The site on this target, a bacterial protein containing a GreA/GreB transcription elongation factor C-terminal domain, posed a problem of mixed chemistry. Across a helix, several strands and their loops, nonpolar side chains lay among acids and arginines, so a binder had to cover greasy surface while accommodating the charges beside it. All structures and effects on binding described here were computed, not measured.

The target sequence: MDKRKVVERIQEYLAAELKAASTSSSPDAEQAAAELSRLQLMYRFLPIRELGAEDVVCPAALVELQFGAARAFYFIAPQGGGLITEVDGHPVQVLTPRSPIGEALMGRRVGDRVQVQTRGGVREYMVLSIR

The starting binder, a nanobody: QVQLQESGGGLVQPGGSLRLSCAASGSIDAFNLVGWYRQAPGKQREQVATIYRKFAPLYADSVKGRFTISRDNAKNTVYLQMNSLKPEDTAVYYCNAIWIDDDGVVEVSWGQGTQVTVSS

Computed backbone of the complex, before any changes:
């Protein structure tokens, strides 16, 4: 999973979403377009640096988590969130530091176990990689 | 849990057309992403066309203007209309769906694939 491709796919989906919103005249479409424009600007100037095993989870990190037998990828966006993107059909969920999972992950290191309360109960994730 | 079934592949001459179908066992309004991917022999799987929720679709540059992704919510089916087919379009085509389940976990499902061969 390449972090630069993840950011590129996010920007591609935001651009398509903005184009769709800008062809509508509803008040909901106007509000959505303003939000999307703000997010596009954020991603345009977002510093992307490579992270490794010595780093902690921080904004602009791509985090690989293990939940049971499954693996999941999360991109920690400074703002926005609630978005799913993909690279070659592999999903990446976009979260913010303020989301329940984001709050649990911030400052964690590779190998840390993190517990998050969900509607289905408490889930334990393990941080497999930070990029 | 969610099953995807592709159909509509086959052998076609260059310049011809095919329409692929992907029938989903779940409601396509519930999927965050649906799309078509392809894999030619000896190559990595690549994105062909995707729809994020109800927004404008995204296409690979190599298929823009020739391929159209669409969906029929009543039939829970995603289509790929392929026009002006070229030999380089020869691949196994897979449909894919991505969603968040009731527990908030991101899930992905792939179809089994349908062969498209463009050859004289």
């Amino acid at each position: 999973m390449d972090k630069r491709k993840v950011v590129e796919r996010i920007q591609e989906y935001l651009a398509a979403e903005l184009k769709a919103a800008s062809t509508s005249s509803s008040p909901d479409a106007e509000q959505a377009a303003a939000e999307l424009s703000r997010l596009q600007l954020m991603y345009r100037f977002l510093p992307i640096r490579e992270l490794g095993a010595e780093d902690v989870v921080c904004p602009a990190a791509l985090v690989e988590l293990q939940f049971g037998a499954a693996r999941a990828f999360y991109f920690i966006a400074p703002q926005g969130g609630g978005l799913i993107t993909e690279v070659d059909g592999h999903p990446v969920q976009v979260l913010t530091p303020r989301s329940p999972i984001g709050e649990a992950l911030m400052g964690r290191r590779v190998g840390d176990r993190v517990q998050v309360q969900t509607r289905g109960g408490v889930r334990e994730y393990m941080v497999l990689s930070i990029r | 849990q969610v099953q995807l079934q592709e159909s509509g592949g086959g052998l076609v001459q260059p310049g011809g057309s095919l329409r692929l179908s992907c029938a989903a066992s779940g409601s396509i309004d519930a999927f965050n992403l649906v799309g078509w991917y392809r894999q030619a022999p000896g190559k990595q799987r690549e994105q062909v066309a995707t729809i994020y929720r109800k927004f404008a679709p995204l296409y690979a540059d190599s298929v823009k203007g020739r391929f159209t992704i669409s969906r029929d919510n009543a039939k829970n089916t995603v289509y790929l209309q392929m026009n002006s087919l070229k030999p380089e379009d020869t691949a196994v085509y897979y449909c894919n769906a991505i969603w968040i389940d009731d527990d908030g976990v991101v899930e992905v499902s792939w179809g089994q694939g349908t062969q498209v061969t463009v050859s004289s």

Residues are numbered sequentially along each chain, not by an antibody scheme. Each round applied one or more swaps to the template, meaning the best design so far, and was judged against it.

## Round 1: Leu33Val + Val105Gly

Carrying Leu33Val + Val105Gly, the binder was predicted to interact far more weakly than the template. Leu33 in CDR1 had rested against target Tyr13, Ile84, Thr85 and Glu86, and Val105 in CDR3 against target Arg123. The variant could not be placed reliably. Both swaps removed nonpolar surface, and either may have been responsible.

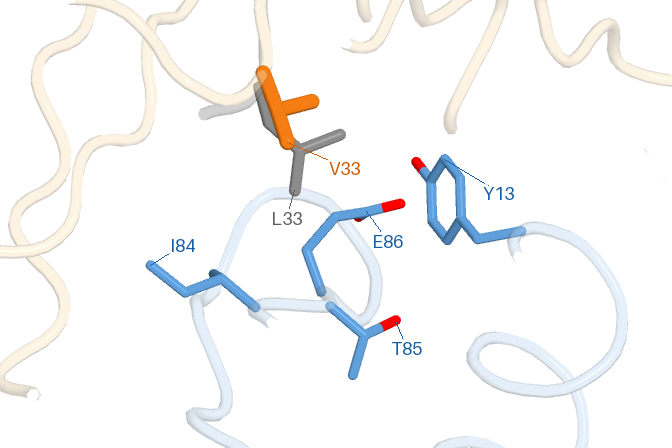
Leu33Val laid onto the template's pose near target Tyr13, Ile84, Thr85 and Glu86, with the old side chain gray, the new one orange and target residues blue. Here and below, any dashes link polar atoms that lie close in one sampled model; the text goes by what most predictions agree on, which may be fewer bonds.

## Round 2: Asp103Phe

Predicted binding after Asp103Phe was much weaker. Asp103 in CDR3 had formed a salt bridge with target Arg123, which an uncharged ring cannot do. No dependable complex emerged, suggesting that this template relied on the charge pair or could not accommodate the ring.

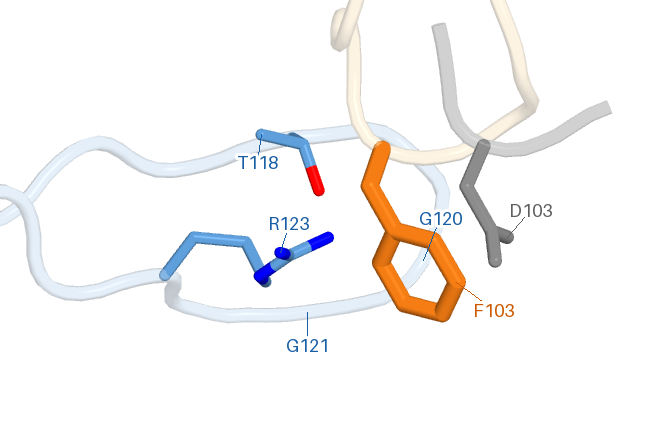
Asp103Phe with target Thr118, Gly120, Gly121 and Arg123.

## Round 3: Val105Ile

Introducing Val105Ile brought essentially no shift in predicted binding. Isoleucine leaned on target Arg123 just as valine had, and its extra carbon apparently added little. The template kept valine.

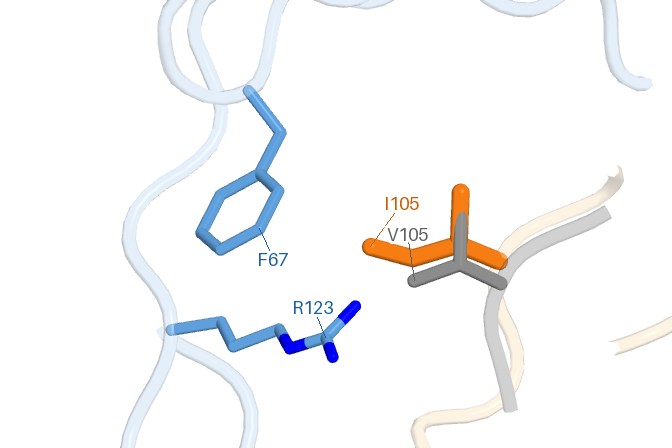
Val105Ile with target Phe67 and Arg123.

## Round 4: Ile98Val + Val105Gln

The sequence containing Ile98Val + Val105Gln was predicted to bind far more loosely. Ile98 in CDR3 had lain against target Glu86 and Pro91. Valine shortened that side chain, while glutamine put a polar group beside target Arg123. The binder's placement became uncertain, and the two effects could not be separated.

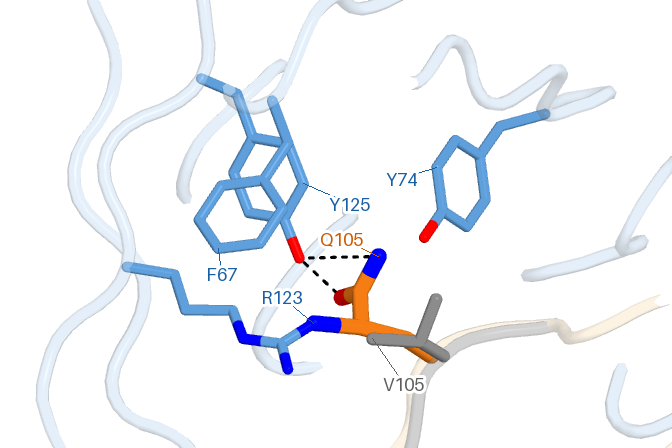
Val105Gln with target Phe67, Tyr74, Arg123 and Tyr125.

## Round 5: Pro57Thr

With Pro57Thr, the modelled association seemed to hold. Pro57 in CDR2 had made no consistent contact, and threonine only grazed target Ala16. Elsewhere, binder Tyr52 gained packing and a hydrogen bond with target Thr85, and binder Tyr37 settled against target Glu86. Meanwhile binder Leu33 and Thr50 lost their contacts with target Tyr13, and binder Gln47 its hydrogen bond to target Arg9. These changes may have cancelled out, and the template stayed unchanged.

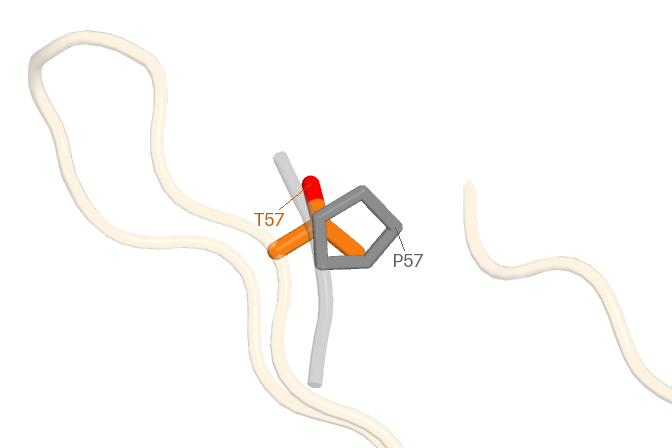
Pro57Thr, with no target residue close enough to be drawn.

## Round 6: Ala56Tyr + Ile98Val

Carrying Ala56Tyr + Ile98Val, the binder formed a far weaker predicted interaction, with no trustworthy arrangement on the target. Ala56 in CDR2 had sat against Ala16 of the target helix, where tyrosine may have been too large. However, Ile98Val again trimmed the side chain lying on target Glu86 and Pro91, so neither swap could be singled out.

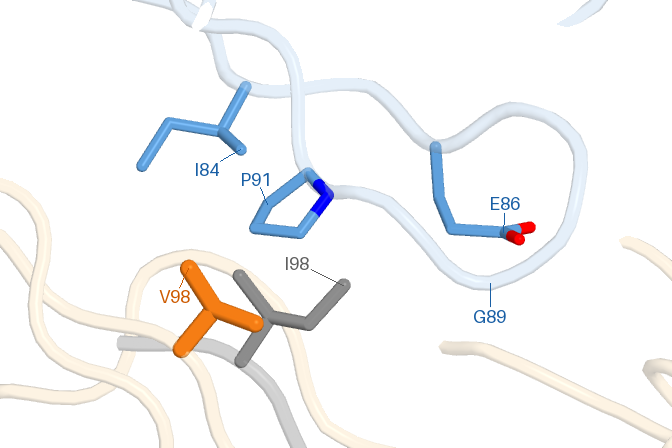
Ile98Val with target Ile84, Glu86, Gly89 and Pro91.

## Round 7: Tyr52Phe

Computed binding after Tyr52Phe was far weaker, and the variant found no convincing position. Tyr52 in CDR2 had contacted target Tyr13 and Leu83, and the swap removed only its hydroxyl. The template showed no interface hydrogen bond for that group, so its contacts did not explain the loss, although the bond to target Thr85 in round 5 hinted at a polar role.

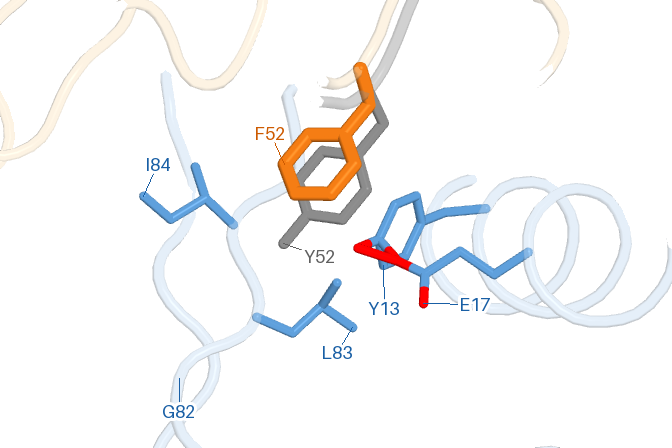
Tyr52Phe with target Tyr13, Glu17, Gly82, Leu83 and Ile84.

## Round 8: Leu58Gly

Introducing Leu58Gly produced a steep decline in predicted binding. Leu58 in CDR2 had covered Glu12, Tyr13 and Ala16 on the target helix. Glycine offered no side chain and a looser backbone, which plausibly explained why no reliable complex was obtained.

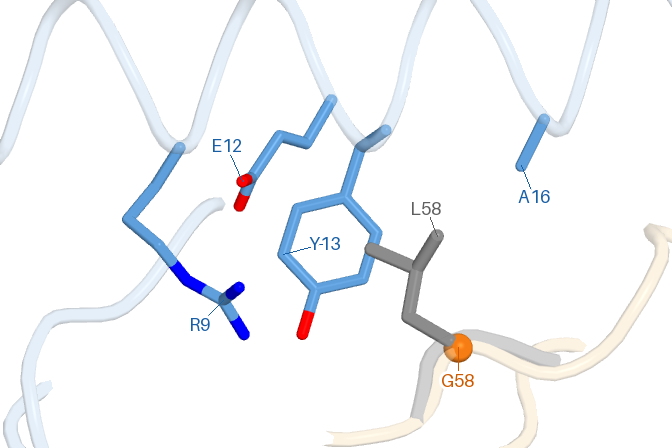
Leu58Gly laid onto the template's pose near target Arg9, Glu12, Tyr13 and Ala16.

## Round 9: Lys54Gly + Pro57Thr + Asp103Phe

The sequence containing Lys54Gly + Pro57Thr + Asp103Phe was predicted to bind more tightly and became the template. In CDR2, Lys54 and Pro57 had lacked consistent contacts, whereas Gly54 brushed target Glu17 and Thr57 brushed target Ala16. Phe103 traded the salt bridge for light contact with target Thr118, Arg119, Gly120 and Arg123. Binder Tyr52 gained packing and a hydrogen bond with target Thr85. Binder Ala56 reached target Tyr13, binder Leu33 and Thr50 lost their hold on it, and binder Phe55 eased off target Glu17.

Alone, Asp103Phe had been very costly and Pro57Thr neutral, so context mattered. A more flexible CDR2 may have let the binder settle differently, but Lys54Gly was never tested by itself.

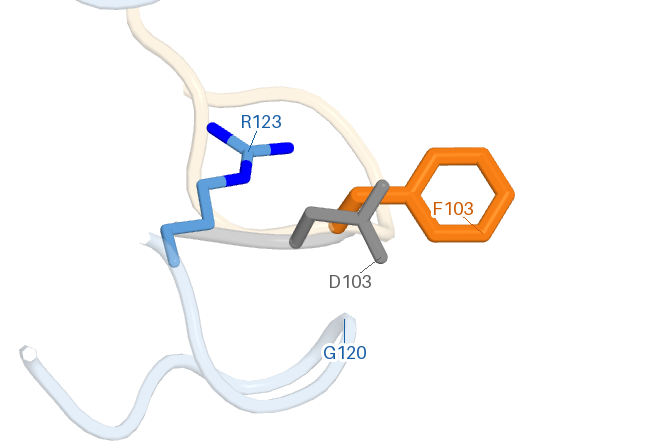
Asp103Phe with target Gly120 and Arg123.

## Round 10: Tyr52Trp + Asn96Thr

With Tyr52Trp + Asn96Thr, the predicted association deteriorated sharply and lost any well-defined geometry. Binder Tyr52 had touched target Tyr13, Leu83 and Thr85, hydrogen bonding to the last, and Asn96 in CDR3 had bonded to the backbone of target Gly89. Tryptophan is bulkier and lacks the hydroxyl, while threonine has less reach than asparagine, so either bond may have been lost.

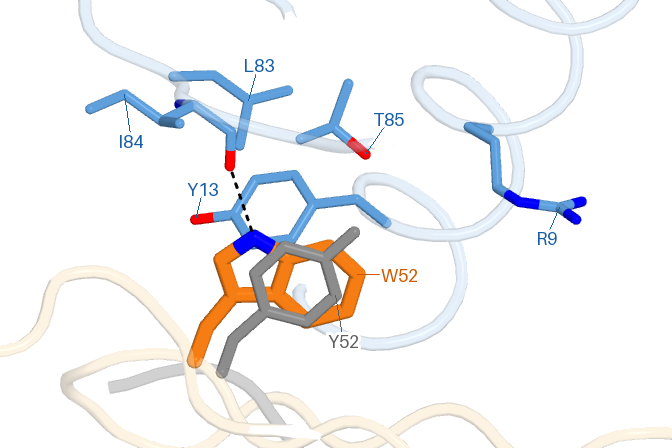
Tyr52Trp with target Arg9, Tyr13, Leu83, Ile84 and Thr85.

## Round 11: Ala56His + Gly104Tyr

Carrying Ala56His + Gly104Tyr, the binder was expected to hold the target far more weakly than the template did. Binder Ala56 had nestled against target Tyr13, Ala16 and Glu17, with a backbone hydrogen bond to Glu17, and Gly104 in CDR3 had skimmed target Arg119. No credible fit was found, perhaps because one or both rings crowded these spots.

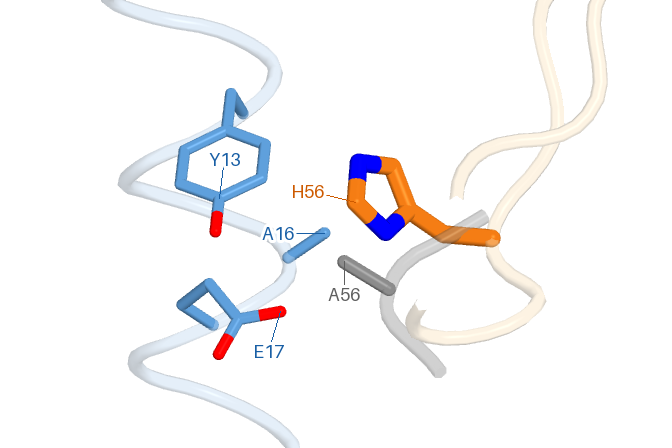
Ala56His with target Tyr13, Ala16 and Glu17.

## Round 12: Thr50Glu + Thr57Met

Modelled binding after Thr50Glu + Thr57Met was much weaker, and the complex was left unresolved. These CDR2 threonines had made only glancing contacts, Thr50 with target Glu86 and Thr57 with target Ala16. Repulsion between the new glutamate and target Glu86 was a plausible cause, though the longer methionine could also have contributed.

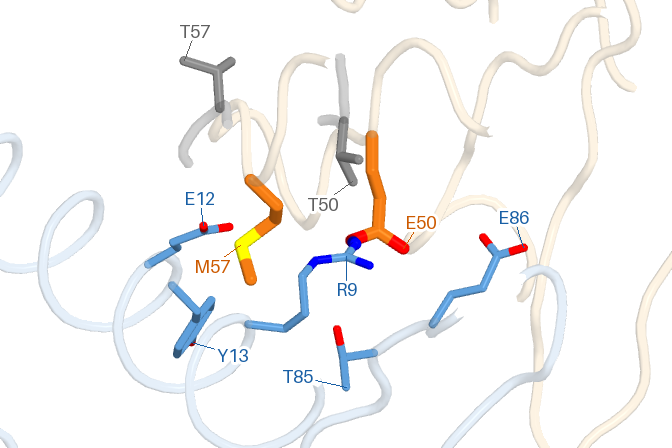
Thr50Glu + Thr57Met with target Arg9, Glu12, Tyr13, Thr85 and Glu86.

## Round 13: Ala56Phe

Introducing Ala56Phe caused a large fall in predicted binding, with no secure placement. This time a ring at binder position 56 was tested alone. Together with the tyrosine and histidine variants, it suggested that there was too little room against target Tyr13, Ala16 and Glu17.

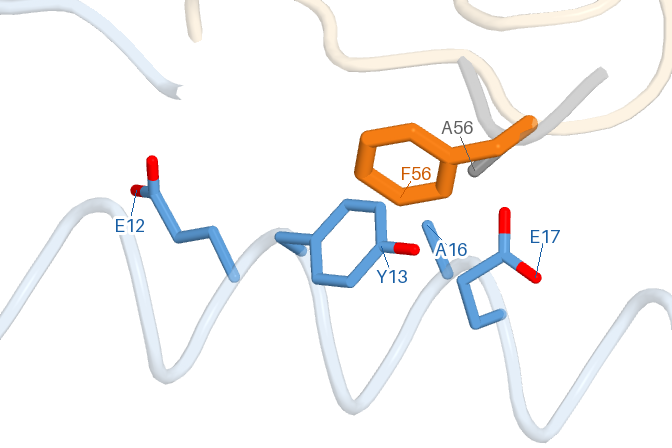
Ala56Phe laid onto the template's pose near target Glu12, Tyr13, Ala16 and Glu17.

## Round 14: Leu33Ile

The sequence containing Leu33Ile was predicted to bind more loosely. Isoleucine kept leucine's contacts with target Thr85 and Glu86 and added target Ile84. However, binder Tyr52 lost its packing and hydrogen bond with target Thr85, and binder Ala56 left target Tyr13. Branching next to the backbone, a feature shared with the valine of round 1, may have disturbed the neighboring CDR2.

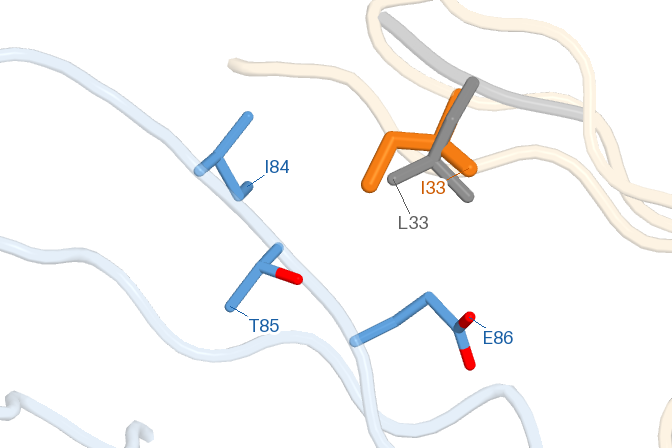
Leu33Ile with target Ile84, Thr85 and Glu86.

## Round 15: Phe55Gly

With Phe55Gly, the computed association improved, and the swap entered the template. Phe55 in CDR2 had only grazed target Glu17, glycine made no lasting contact, and binder Ala56 parted from target Tyr13. The contacts therefore did not explain the gain. Possibly the loop benefited from shedding a poorly used ring and gaining backbone freedom.

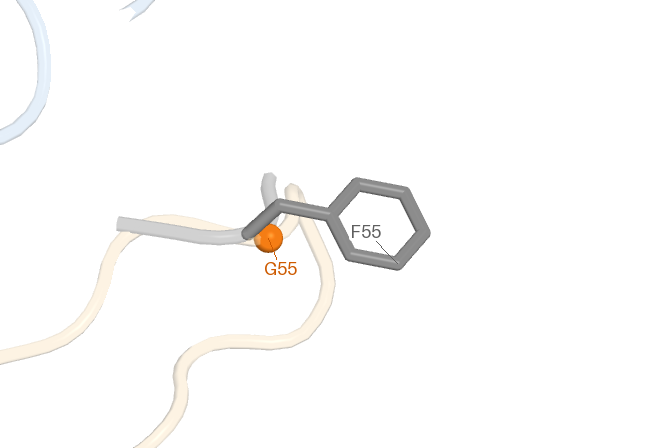
Phe55Gly, with no target residue near enough to be shown.

## Round 16: Ala56Gly + Val106Ala

Carrying Ala56Gly + Val106Ala, the binder formed a stronger predicted interaction, and both swaps were kept. Where binder Ala56 had rested on target Glu17, Gly56 made a backbone hydrogen bond to it, as did Gly54. In CDR3, Ala106 retained valine's contacts with target Pro91 and Gln93 and added a backbone hydrogen bond to Gln93. Binder Tyr52 gave up target Thr85 for Ala16 and Glu17, and binder Tyr37 lost a hydrogen bond to the backbone of target Gly89. Smaller side chains may have let both loops approach more closely, though neither swap was isolated.

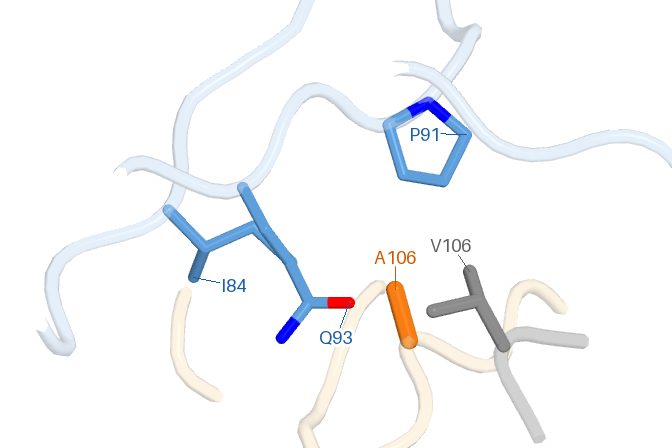
Val106Ala with target Ile84, Pro91 and Gln93.

## What the target wanted

The best design carried Lys54Gly + Phe55Gly + Ala56Gly + Pro57Thr + Asp103Phe + Val106Ala. It was predicted to bind far better than the start, with a confidently modelled interface.

Its sequence: QVQLQESGGGLVQPGGSLRLSCAASGSIDAFNLVGWYRQAPGKQREQVATIYRGGGTLYADSVKGRFTISRDNAKNTVYLQMNSLKPEDTAVYYCNAIWIDDFGVAEVSWGQGTQVTVSS

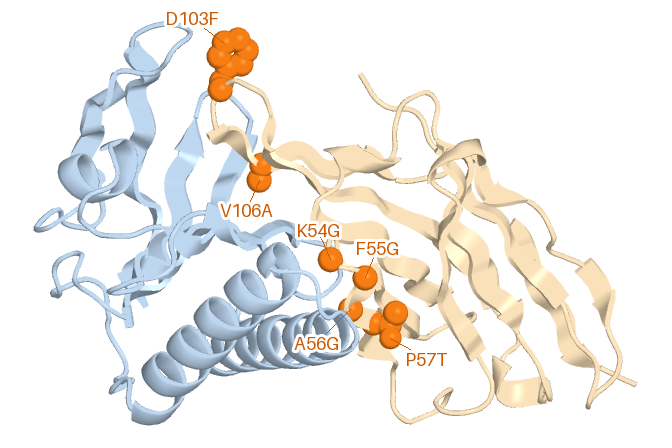
The whole final complex, with the target pale blue, the binder pale orange and side chains that differ from the start as orange spheres.

Against the target helix, the predictions favored a small, flexible CDR2, with glycines at 54, 55 and 56 offering backbone hydrogen bonds to target Glu17. They also favored keeping binder Tyr52, hydroxyl included, against target Tyr13, Ala16 and Glu17, and binder Leu58 against target Glu12.

Over the target strands, the favored design used aliphatic side chains: Leu33 on target Thr85 and Glu86, Ile98 on target Ile84, Glu86 and Pro91, and a small Ala106 beside target Pro91 and Gln93. Polar support came from binder Tyr37, bonded to target Glu86, and binder Arg45 and Asn96, bonded to the target backbone at Asp88 and Gly89. Binder Phe103 lay against target Arg119, Gly120 and Arg123, but was favored only alongside the CDR2 changes.

The predictions argued against a ring at binder position 56, isoleucine at 33, and removal of the Tyr52 hydroxyl or the Leu58 side chain. Shortening Ile98 and placing an acid at 50 also looked unfavorable, although both were tested only in combination with other swaps.